Side-chain recognition between a nanobody and a beetle phosphatase domain

The target was a phosphotyrosine protein phosphatase I domain-containing protein from the beetle group Cucujiformia, and the sequence used may represent a single domain of it. The site comprised a strand with its neighbouring hydrophobic side chains and a helix near the C terminus bearing both leucines and acidic residues.

Target sequence: MQIEDEDFLEFDYIFGMDDKNISNLKGQQPPESRAKILLLGDFDPEGDKIIRDPYYDSGSEGFEKCYQQCVRSCNGFLDQLEQGKI

Starting nanobody (VHH): QVQLVESGGGSVQAGGSLRLSCAASGQTDGISSIGWFRQAPGKEREGVAALFLRGGTTYYADSVKGRFTVSLDNAKNTVYLQMNSLKPEDTALYYCAAYRLIPHSGFFIIMRTYWGQGTQVTVSA

Predicted complex (target, then binder):
């Protein structure tokens, strides 16, 4: 994990891809940080909550799925933010 | 990093029209959405309309559907809010906001929100 303490202080939201990622980010967050650490897939309208790292996949299918999950989830988050639900 | 400048506010009679502009400059790569919010005196800030730059989808609050239209001029990095059939209830300070999403090493995404200074819209009965 290469996030810096300064990053926690400058950003409003930090999205982790899975539960382990979330735990690691929260463990690194400085006490003065106001950034909200959220599971990105919680905002996926298709309900795919966990975004798996495709790094070791032997084809492009894993990367394509990850990309689509990220796009859907980011759009879902922004839609909820605009609606005042977050 | 990102500067947003609103313009186009003013006073208008009920039934009239105004077009607001939100010009973005600076590090605009990674902006995924630009939205319009408004705040009337004594009320909470509320979302009005948004444009999601990937795919061009839009959101509108129920109170403005059919009357307001959001659009983008890519060449100018400017989002417009066309407001028609204005009502006294639309009177508010209107803000634009940009949401910049940044993929980070370590398999996570970071978001920062940027706000403009606001532009006043006043609709007389």
């Amino acid at each position: 994990m290469q996030i810096e303490d300064e990053d926690f202080l400058e950003f409003d939201y930090i999205f982790g891809m899975d539960d382990k990622n979330i735990s690691n980010l929260k463990g690194q967050q400085p006490p003065e940080s106001r950034a909200k650490i959220l599971l990105l897939g919680d905002f996926d309208p298709e309900g795919d909550k966990i975004i798996r790292d495709p790094y070791y996949d032997s084809g492009s299918e894993g990367f394509e799925k990850c990309y689509q999950q990220c796009v859907r989830s980011c759009n879902g988050f922004l839609d909820q933010l605009e609606q005042g639900k977050i | 990093q990102v500067q947003l400048v609103e313009s186009g506010g003013g006073s208008v009679q009920a039934g009239g029209s105004l077009r607001l502009s939100c010009a973005a400059s600076g590090q605009t790569d990674g902006i995924s959405s630009i939205g319009w919010f408004r705040q009337a005196p004594g009320k909470e800030r509320e979302g009005v309309a948004a444009l999601f730059l990937r795919g061009g989808t839009t959101y509108y609050a129920d109170s403005v559907k059919g009357r307001f239209t959001v659009s983008l001029d890519n060449a100018k990095n400017t989002v417009y809010l066309q407001m028609n059939s204005l009502k006294p209830e639309d009177t508010a300070l209107y803000y634009c906001a940009a949401y910049r999403l940044i993929p980070h090493s370590g398999f996570f995404i970071i978001m920062r929100t940027y706000w403009g200074q606001g532009t006043q819209v006043t609709v007389s009965a």

All structures and outcomes described here were computed predictions of the interface, untested by experiment. Residues are numbered sequentially along each chain, without an antibody numbering scheme.

In the starting model, the binder's CDR3 ran alongside the target strand, with Ile109 and Met111 forming backbone hydrogen bonds to target Asp12, Tyr13 and Phe15. CDR2 and framework Phe37 faced the helix around target Glu82. This design was the first baseline, the best design so far, from which a mutant was made and against which it was judged.

The first mutant carried Leu53→Met in CDR2, where the leucine had no persistent contact with the target. Predicted affinity was lower, and the mutant could not be placed on the target with confidence. The contacts did not explain the loss.

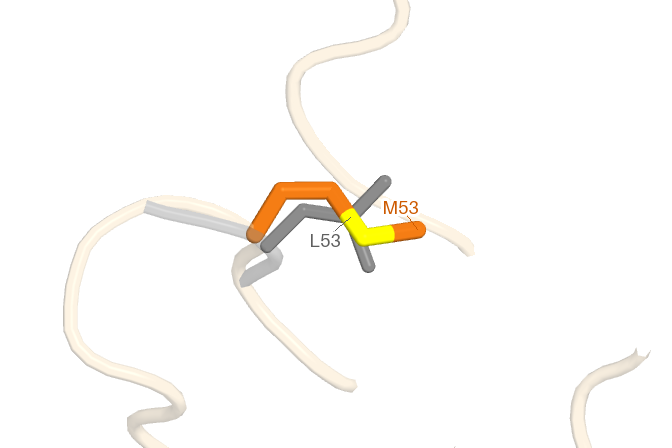
Leu53→Met is overlaid on the baseline pose, with the old side chain gray and the new one orange; target residues, blue in the close-ups, are too distant to appear here. Here and below, any dashes link polar atoms that lie close in one sampled model; the discussion ignores those that don't recur across predictions.

Phe107→Thr replaced a CDR3 ring that lay against target Met17, Cys66 and the stretch from Ile51 to Pro54. The change was expected to reduce affinity. No reliable binding geometry emerged, and one possibility is that a β-branched residue, which restricts the backbone, suited this part of the loop poorly.

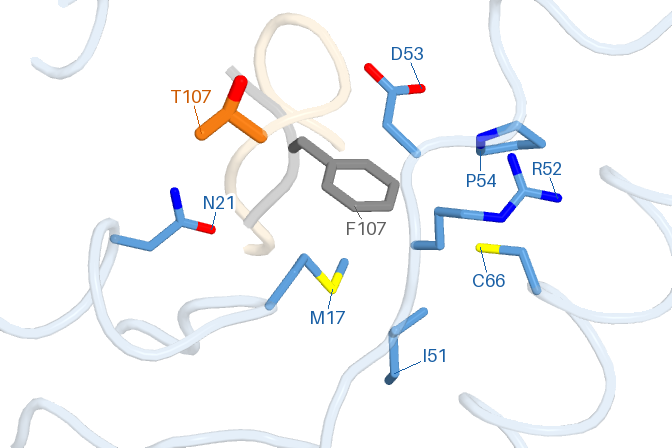
Phe107→Thr is shown with target Met17, Ile51 to Pro54 and Cys66.

In CDR1, Ser32→Gly removed a side chain that only grazed target Leu78. This mutant had lower predicted affinity, and its position on the target was uncertain. So marginal a contact was an unlikely explanation, although glycine may have loosened the loop.

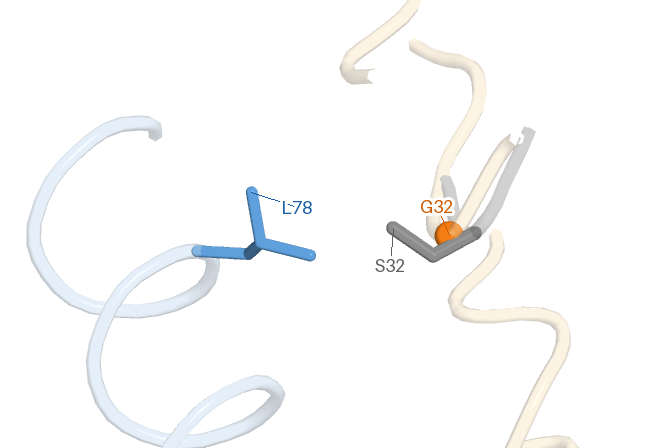
Ser32→Gly is overlaid on the baseline pose beside target Leu78.

The next mutant combined Phe52→Arg in CDR2 with Ile102→Gly in CDR3. The phenylalanine had rested on target Leu78 and Asp79, while the isoleucine just brushed target Phe11. Predicted affinity was much higher, and the mutant became the baseline. Binder Arg52 kept the contact with Leu78, hydrogen-bonded to the side chain and backbone of target Asn75, and formed salt bridges with target Asp79 and Glu82. Gly102 stayed peripheral. Hydrogen bonds also appeared from binder Ser33 to target Glu82 and from binder Tyr99 to the backbone of target Leu81. A long, positively charged side chain plausibly complemented the acidic helix, though this mutant did not separate the effects of its two changes.

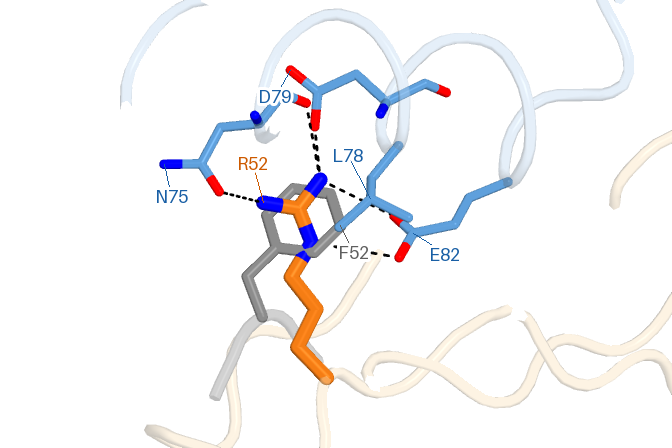
Phe52→Arg is shown with target Asn75, Leu78, Asp79 and Glu82.

Ser33→Trp in CDR1 was paired with Ile110→Glu in CDR3. The serine had hydrogen-bonded to target Glu82, and the isoleucine had contacted target Asp7, Phe11 and Ile14. Together the changes were expected to reduce affinity greatly, and no dependable complex was modelled. Tryptophan may have crowded the helix, or glutamate may have been unwelcome on a hydrophobic patch bordered by an aspartate.

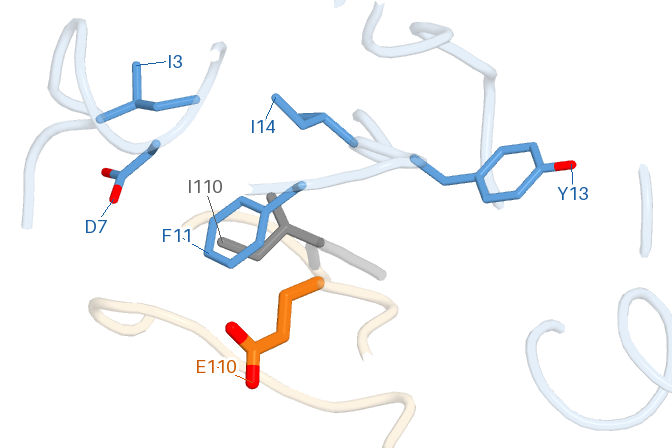
Ile110→Glu is shown with target Ile3, Asp7, Phe11, Tyr13 and Ile14.

Phe107→Gly removed the CDR3 side chain that now touched target Met17 and the target segment from Ile51 to Asp53. Predicted affinity was far higher, and the change was carried forward. Glycine scarcely reached Met17, but binder Leu101 gained contacts with target Cys74 and Phe77, and binder Ser32 settled against target Leu78 as binder Tyr99 left it. The ring was therefore dispensable. Since threonine had fared badly here, albeit in an earlier baseline, the benefit probably came from the small size or backbone freedom of glycine, which could let the loop seat better elsewhere.

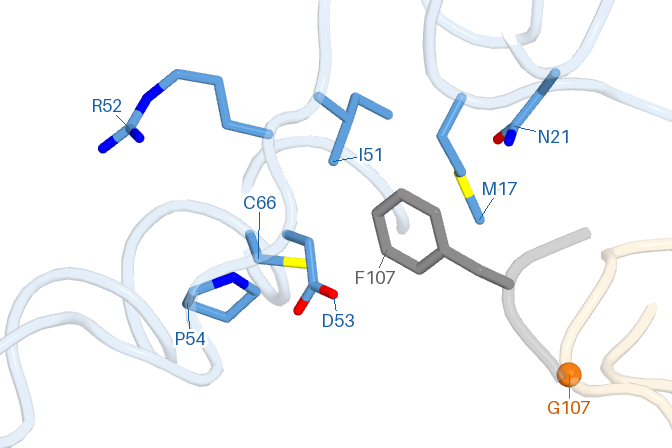
Phe107→Gly is shown with target Met17, Ile51 to Pro54 and Cys66.

Tyr59→Ile and Ile110→Phe were made together. The CDR2 tyrosine had lain across target Glu82 and Gln83, and the isoleucine against target Phe11 and Ile14. The pair gave much lower predicted affinity. Phe110 additionally reached target Ile3 and Asp7, but Ile59 only skimmed target Asp79 and Glu82, and binder Ser32, Arg52 and Tyr99 each lost some contact with the helix. A looser fit there may have outweighed the wider reach of the new ring.

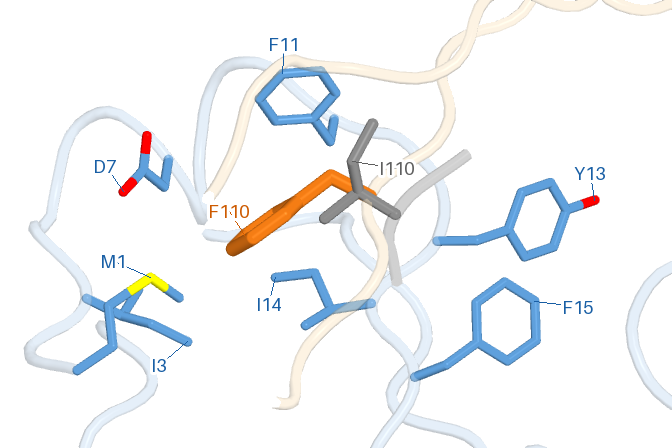
Ile110→Phe is shown with target Ile3, Asp7, Phe11 and Ile14 among its neighbours.

Another mutant joined Arg52→Asn to Met111→Phe. The arginine had engaged target Asn75, Leu78, Asp79 and Glu82, while the methionine paired with the strand and nestled among target Tyr13, Phe77 and Leu81. These changes were expected to reduce affinity sharply, and the binding mode became uncertain. Asparagine lacks the reach and charge of arginine, and a rigid ring may not have fitted where flexible methionine did. Either could have been responsible.

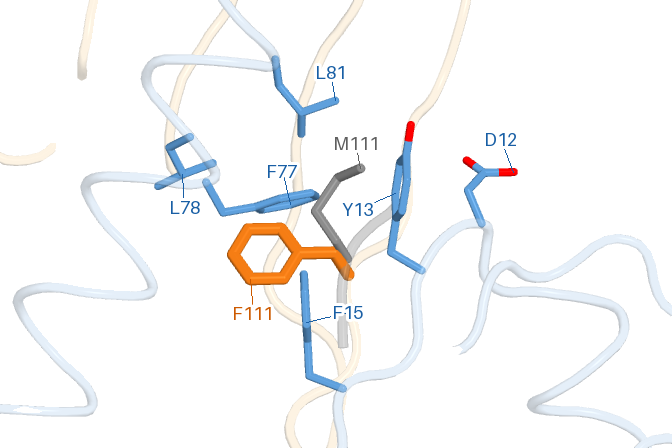
Met111→Phe is shown with target residues including Asp12, Tyr13, Phe77 and Leu81.

Tyr59→Thr, made alone, replaced the ring lying over target Glu82 and Gln83. Predicted affinity was much lower. Threonine made only glancing contact with Glu82, and the hydrogen bond from binder Tyr99 to target Leu81 disappeared. A hydroxyl on a short side chain apparently could not substitute for the length and broad face of tyrosine.

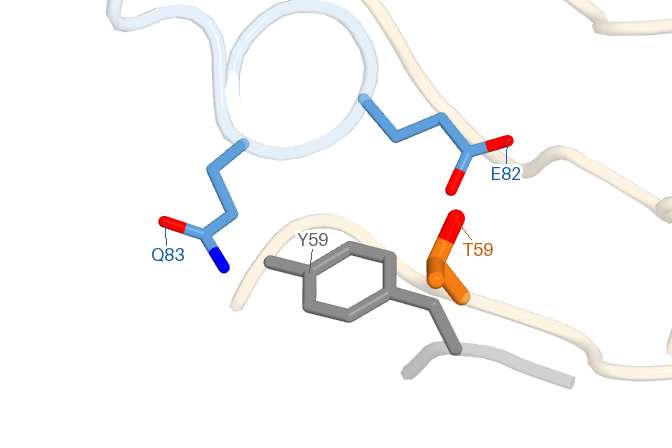
Tyr59→Thr is shown with target Glu82 and Gln83.

Within CDR3, Tyr99→Phe was combined with Leu101→Met. The tyrosine had touched target Leu81 and hydrogen-bonded to its backbone, and the leucine had contacted target Cys74, Phe77 and Leu78. The combination was expected to enhance affinity, and it became the baseline. Phe99 gave up the hydrogen bond but lay against target Leu81 and Glu82, while Met101 kept the leucine's partners and extended to target Phe15. Some contacts lapsed elsewhere, including the bond from binder Arg52 to the backbone of target Asn75. Better filling of the hydrophobic space between strand and helix was a plausible cause, though neither change was tested alone.

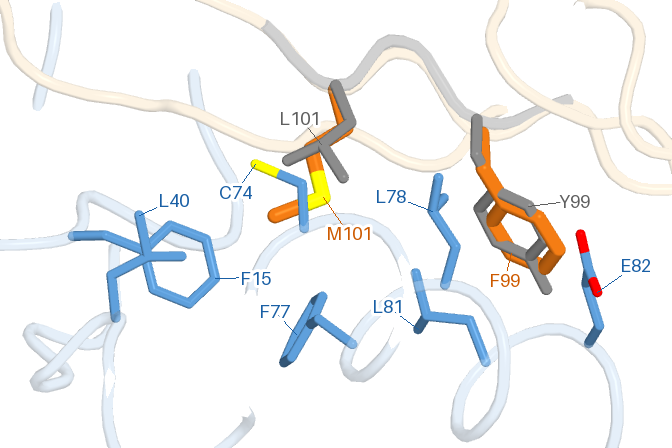
Tyr99→Phe and Leu101→Met are shown with target Phe15, Cys74, Phe77, Leu78, Leu81 and Glu82.

His104→Lys altered a CDR3 residue that hydrogen-bonded to target Asp7 and leaned on target Phe11. Predicted affinity was essentially unchanged, so histidine was retained. Lysine formed a salt bridge with Asp7 but no longer met Phe11, and the gain and loss may have cancelled.

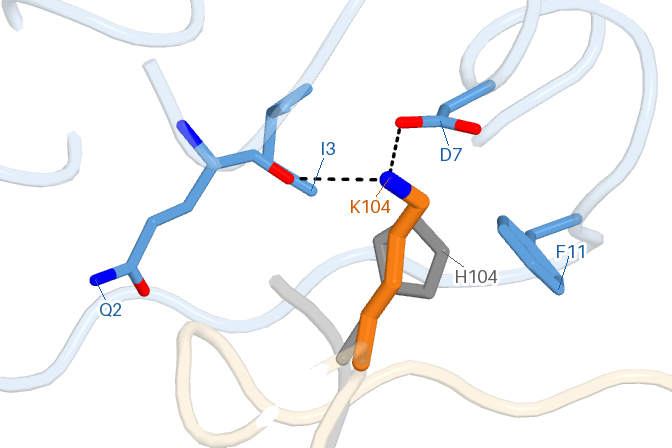
His104→Lys is shown with target Gln2, Ile3, Asp7 and Phe11.

Arg52→Leu replaced the binder side chain that hydrogen-bonded to target Asn75, touched Leu78 and paired with the charges of Asp79 and Glu82. The mutant had far lower predicted affinity and no well-defined placement. Leucine could offer hydrophobic contact but none of the polar interactions, which supported the inference that charge and hydrogen bonding made arginine valuable here.

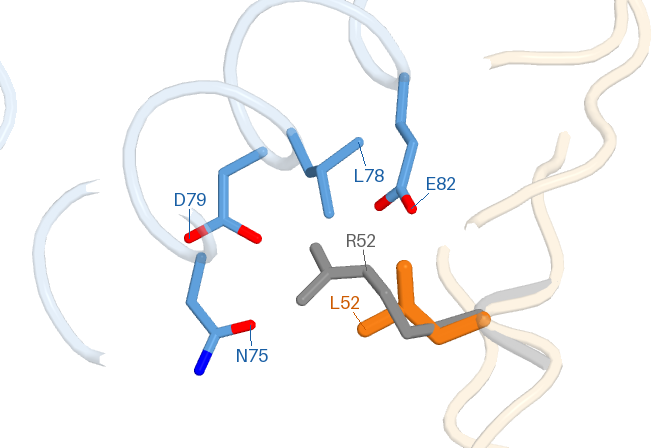
Arg52→Leu is overlaid on the baseline pose with target Asn75, Leu78, Asp79 and Glu82.

Ser33→Phe was accompanied by Ser105→Gly in CDR3. The first serine had hydrogen-bonded to target Glu82, and the second had touched target Met1. The changes were expected to reduce affinity greatly, and the model gave no trustworthy arrangement of the two proteins. As with tryptophan, an aromatic ring at binder position 33 may have been too large, although both mutants carried a second change.

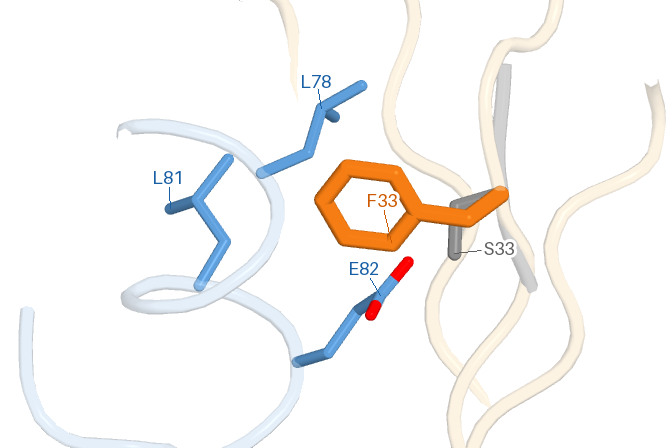
Ser33→Phe is overlaid on the baseline pose with target Leu78, Leu81 and Glu82.

Ser32→Tyr and Arg112→Tyr changed a serine adjoining target Leu78 and a CDR3 arginine close to the like charge of target Arg34. Predicted affinity was much lower, and the binder could not be positioned reliably. Any relief of repulsion may have been outweighed by crowding at position 32, but the contributions could not be separated.

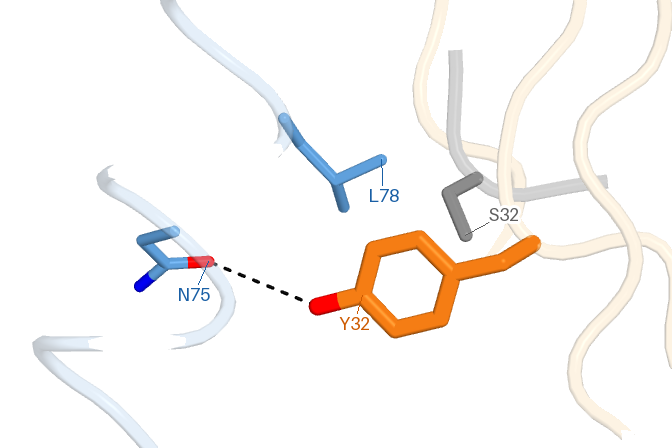
Ser32→Tyr is shown with target Asn75 and Leu78.

Tyr59→Val put a small hydrophobic residue in place of the ring contacting target Glu82 and Gln83. This was expected to reduce affinity by a wide margin. Valine still met Glu82 but lost Gln83. Like isoleucine and threonine, it is β-branched and was probably too short to cover this end of the helix.

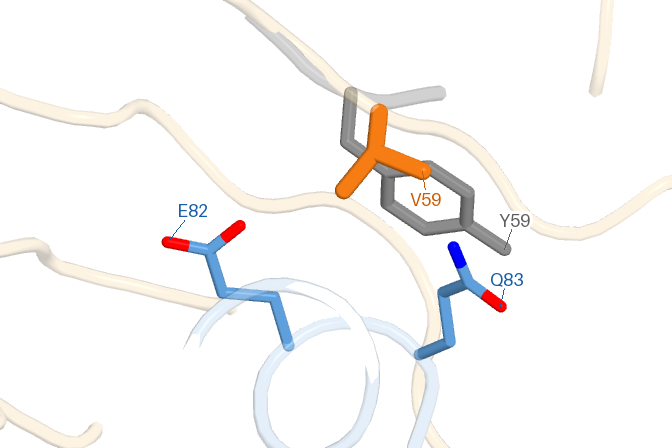
Tyr59→Val is shown with target Glu82 and Gln83.

Phe99→Asn came with Gly106→Pro. The phenylalanine had rested on target Leu81 and Glu82, and the glycine had shared a backbone hydrogen bond with target Met1. Predicted affinity was far lower. Asn99 touched target Leu78 instead, Pro106 met Met1 without the hydrogen bond, and binder Met101 lost target Phe15. Both changes were plausible liabilities, since asparagine offers little hydrophobic surface and proline stiffens a loop while removing its backbone NH.

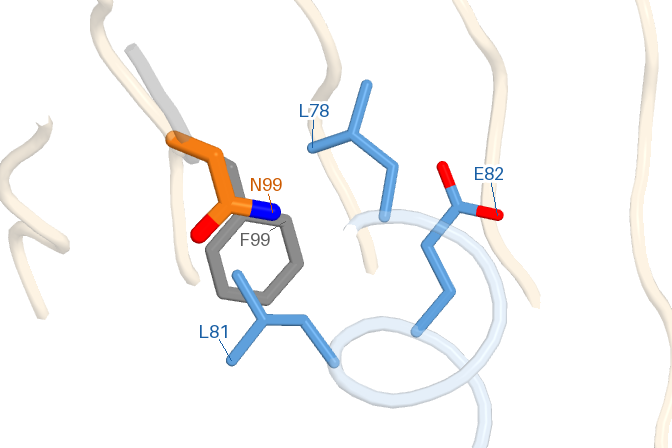
Phe99→Asn is shown with target Leu78, Leu81 and Glu82.

Met101→Ile was combined with Phe108→Trp. The methionine had contacted target Phe15, Cys74, Phe77 and Leu78, and the phenylalanine target Ile3, Asn21 and Leu25. The mutant had lower predicted affinity and was not kept. Both new residues retained the same partners, and binder Arg112 even exchanged its proximity to target Arg34 for a salt bridge with target Glu10, so the contacts did not account for the result.

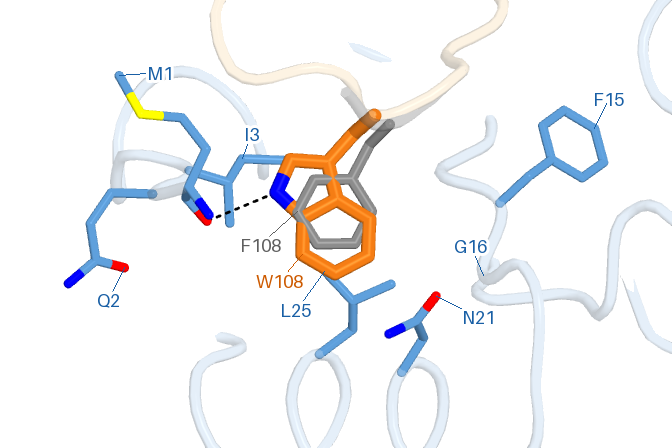
Phe108→Trp is shown with target residues including Ile3, Asn21 and Leu25.

The best design overall carried Phe52→Arg, Tyr99→Phe, Leu101→Met, Ile102→Gly and Phe107→Gly. Its interface was modelled with confidence, and its predicted affinity was much higher than that of the starting nanobody.

Final sequence: QVQLVESGGGSVQAGGSLRLSCAASGQTDGISSIGWFRQAPGKEREGVAALRLRGGTTYYADSVKGRFTVSLDNAKNTVYLQMNSLKPEDTALYYCAAFRMGPHSGGFIIMRTYWGQGTQVTVSA

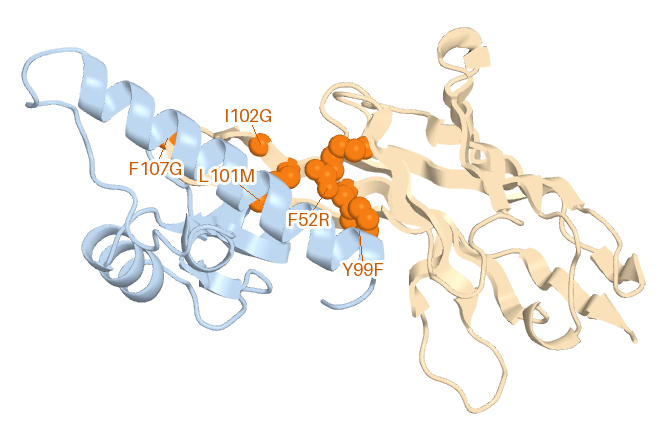
The final complex is shown with the target pale blue, the binder pale orange and the side chains that differ from the start as orange spheres.

Along the target strand, the predictions favored a CDR3 that paired its backbone through Ile109 and Met111, with hydrophobic side chains from positions 108 to 111 and glycine at 107. Binder Phe99 and Met101 together suited the nonpolar surface running from target Phe15 to Leu81, and either histidine or lysine served at binder position 104, opposite target Asp7. At the acidic helix, the favored binder had arginine at 52 to meet target Asp79 and Glu82, tyrosine at 59 to span target Glu82 and Gln83, and small serines at 32 and 33.

Single changes indicated that the predictions disfavored leucine at binder position 52, short β-branched residues at 59, threonine at 107, glycine at 32 and methionine at 53. With less certainty, because the changes came in pairs, they also argued against aromatic bulk at 32, 33 or 111, a small polar residue at 99, proline at 106 and a negative charge at 110.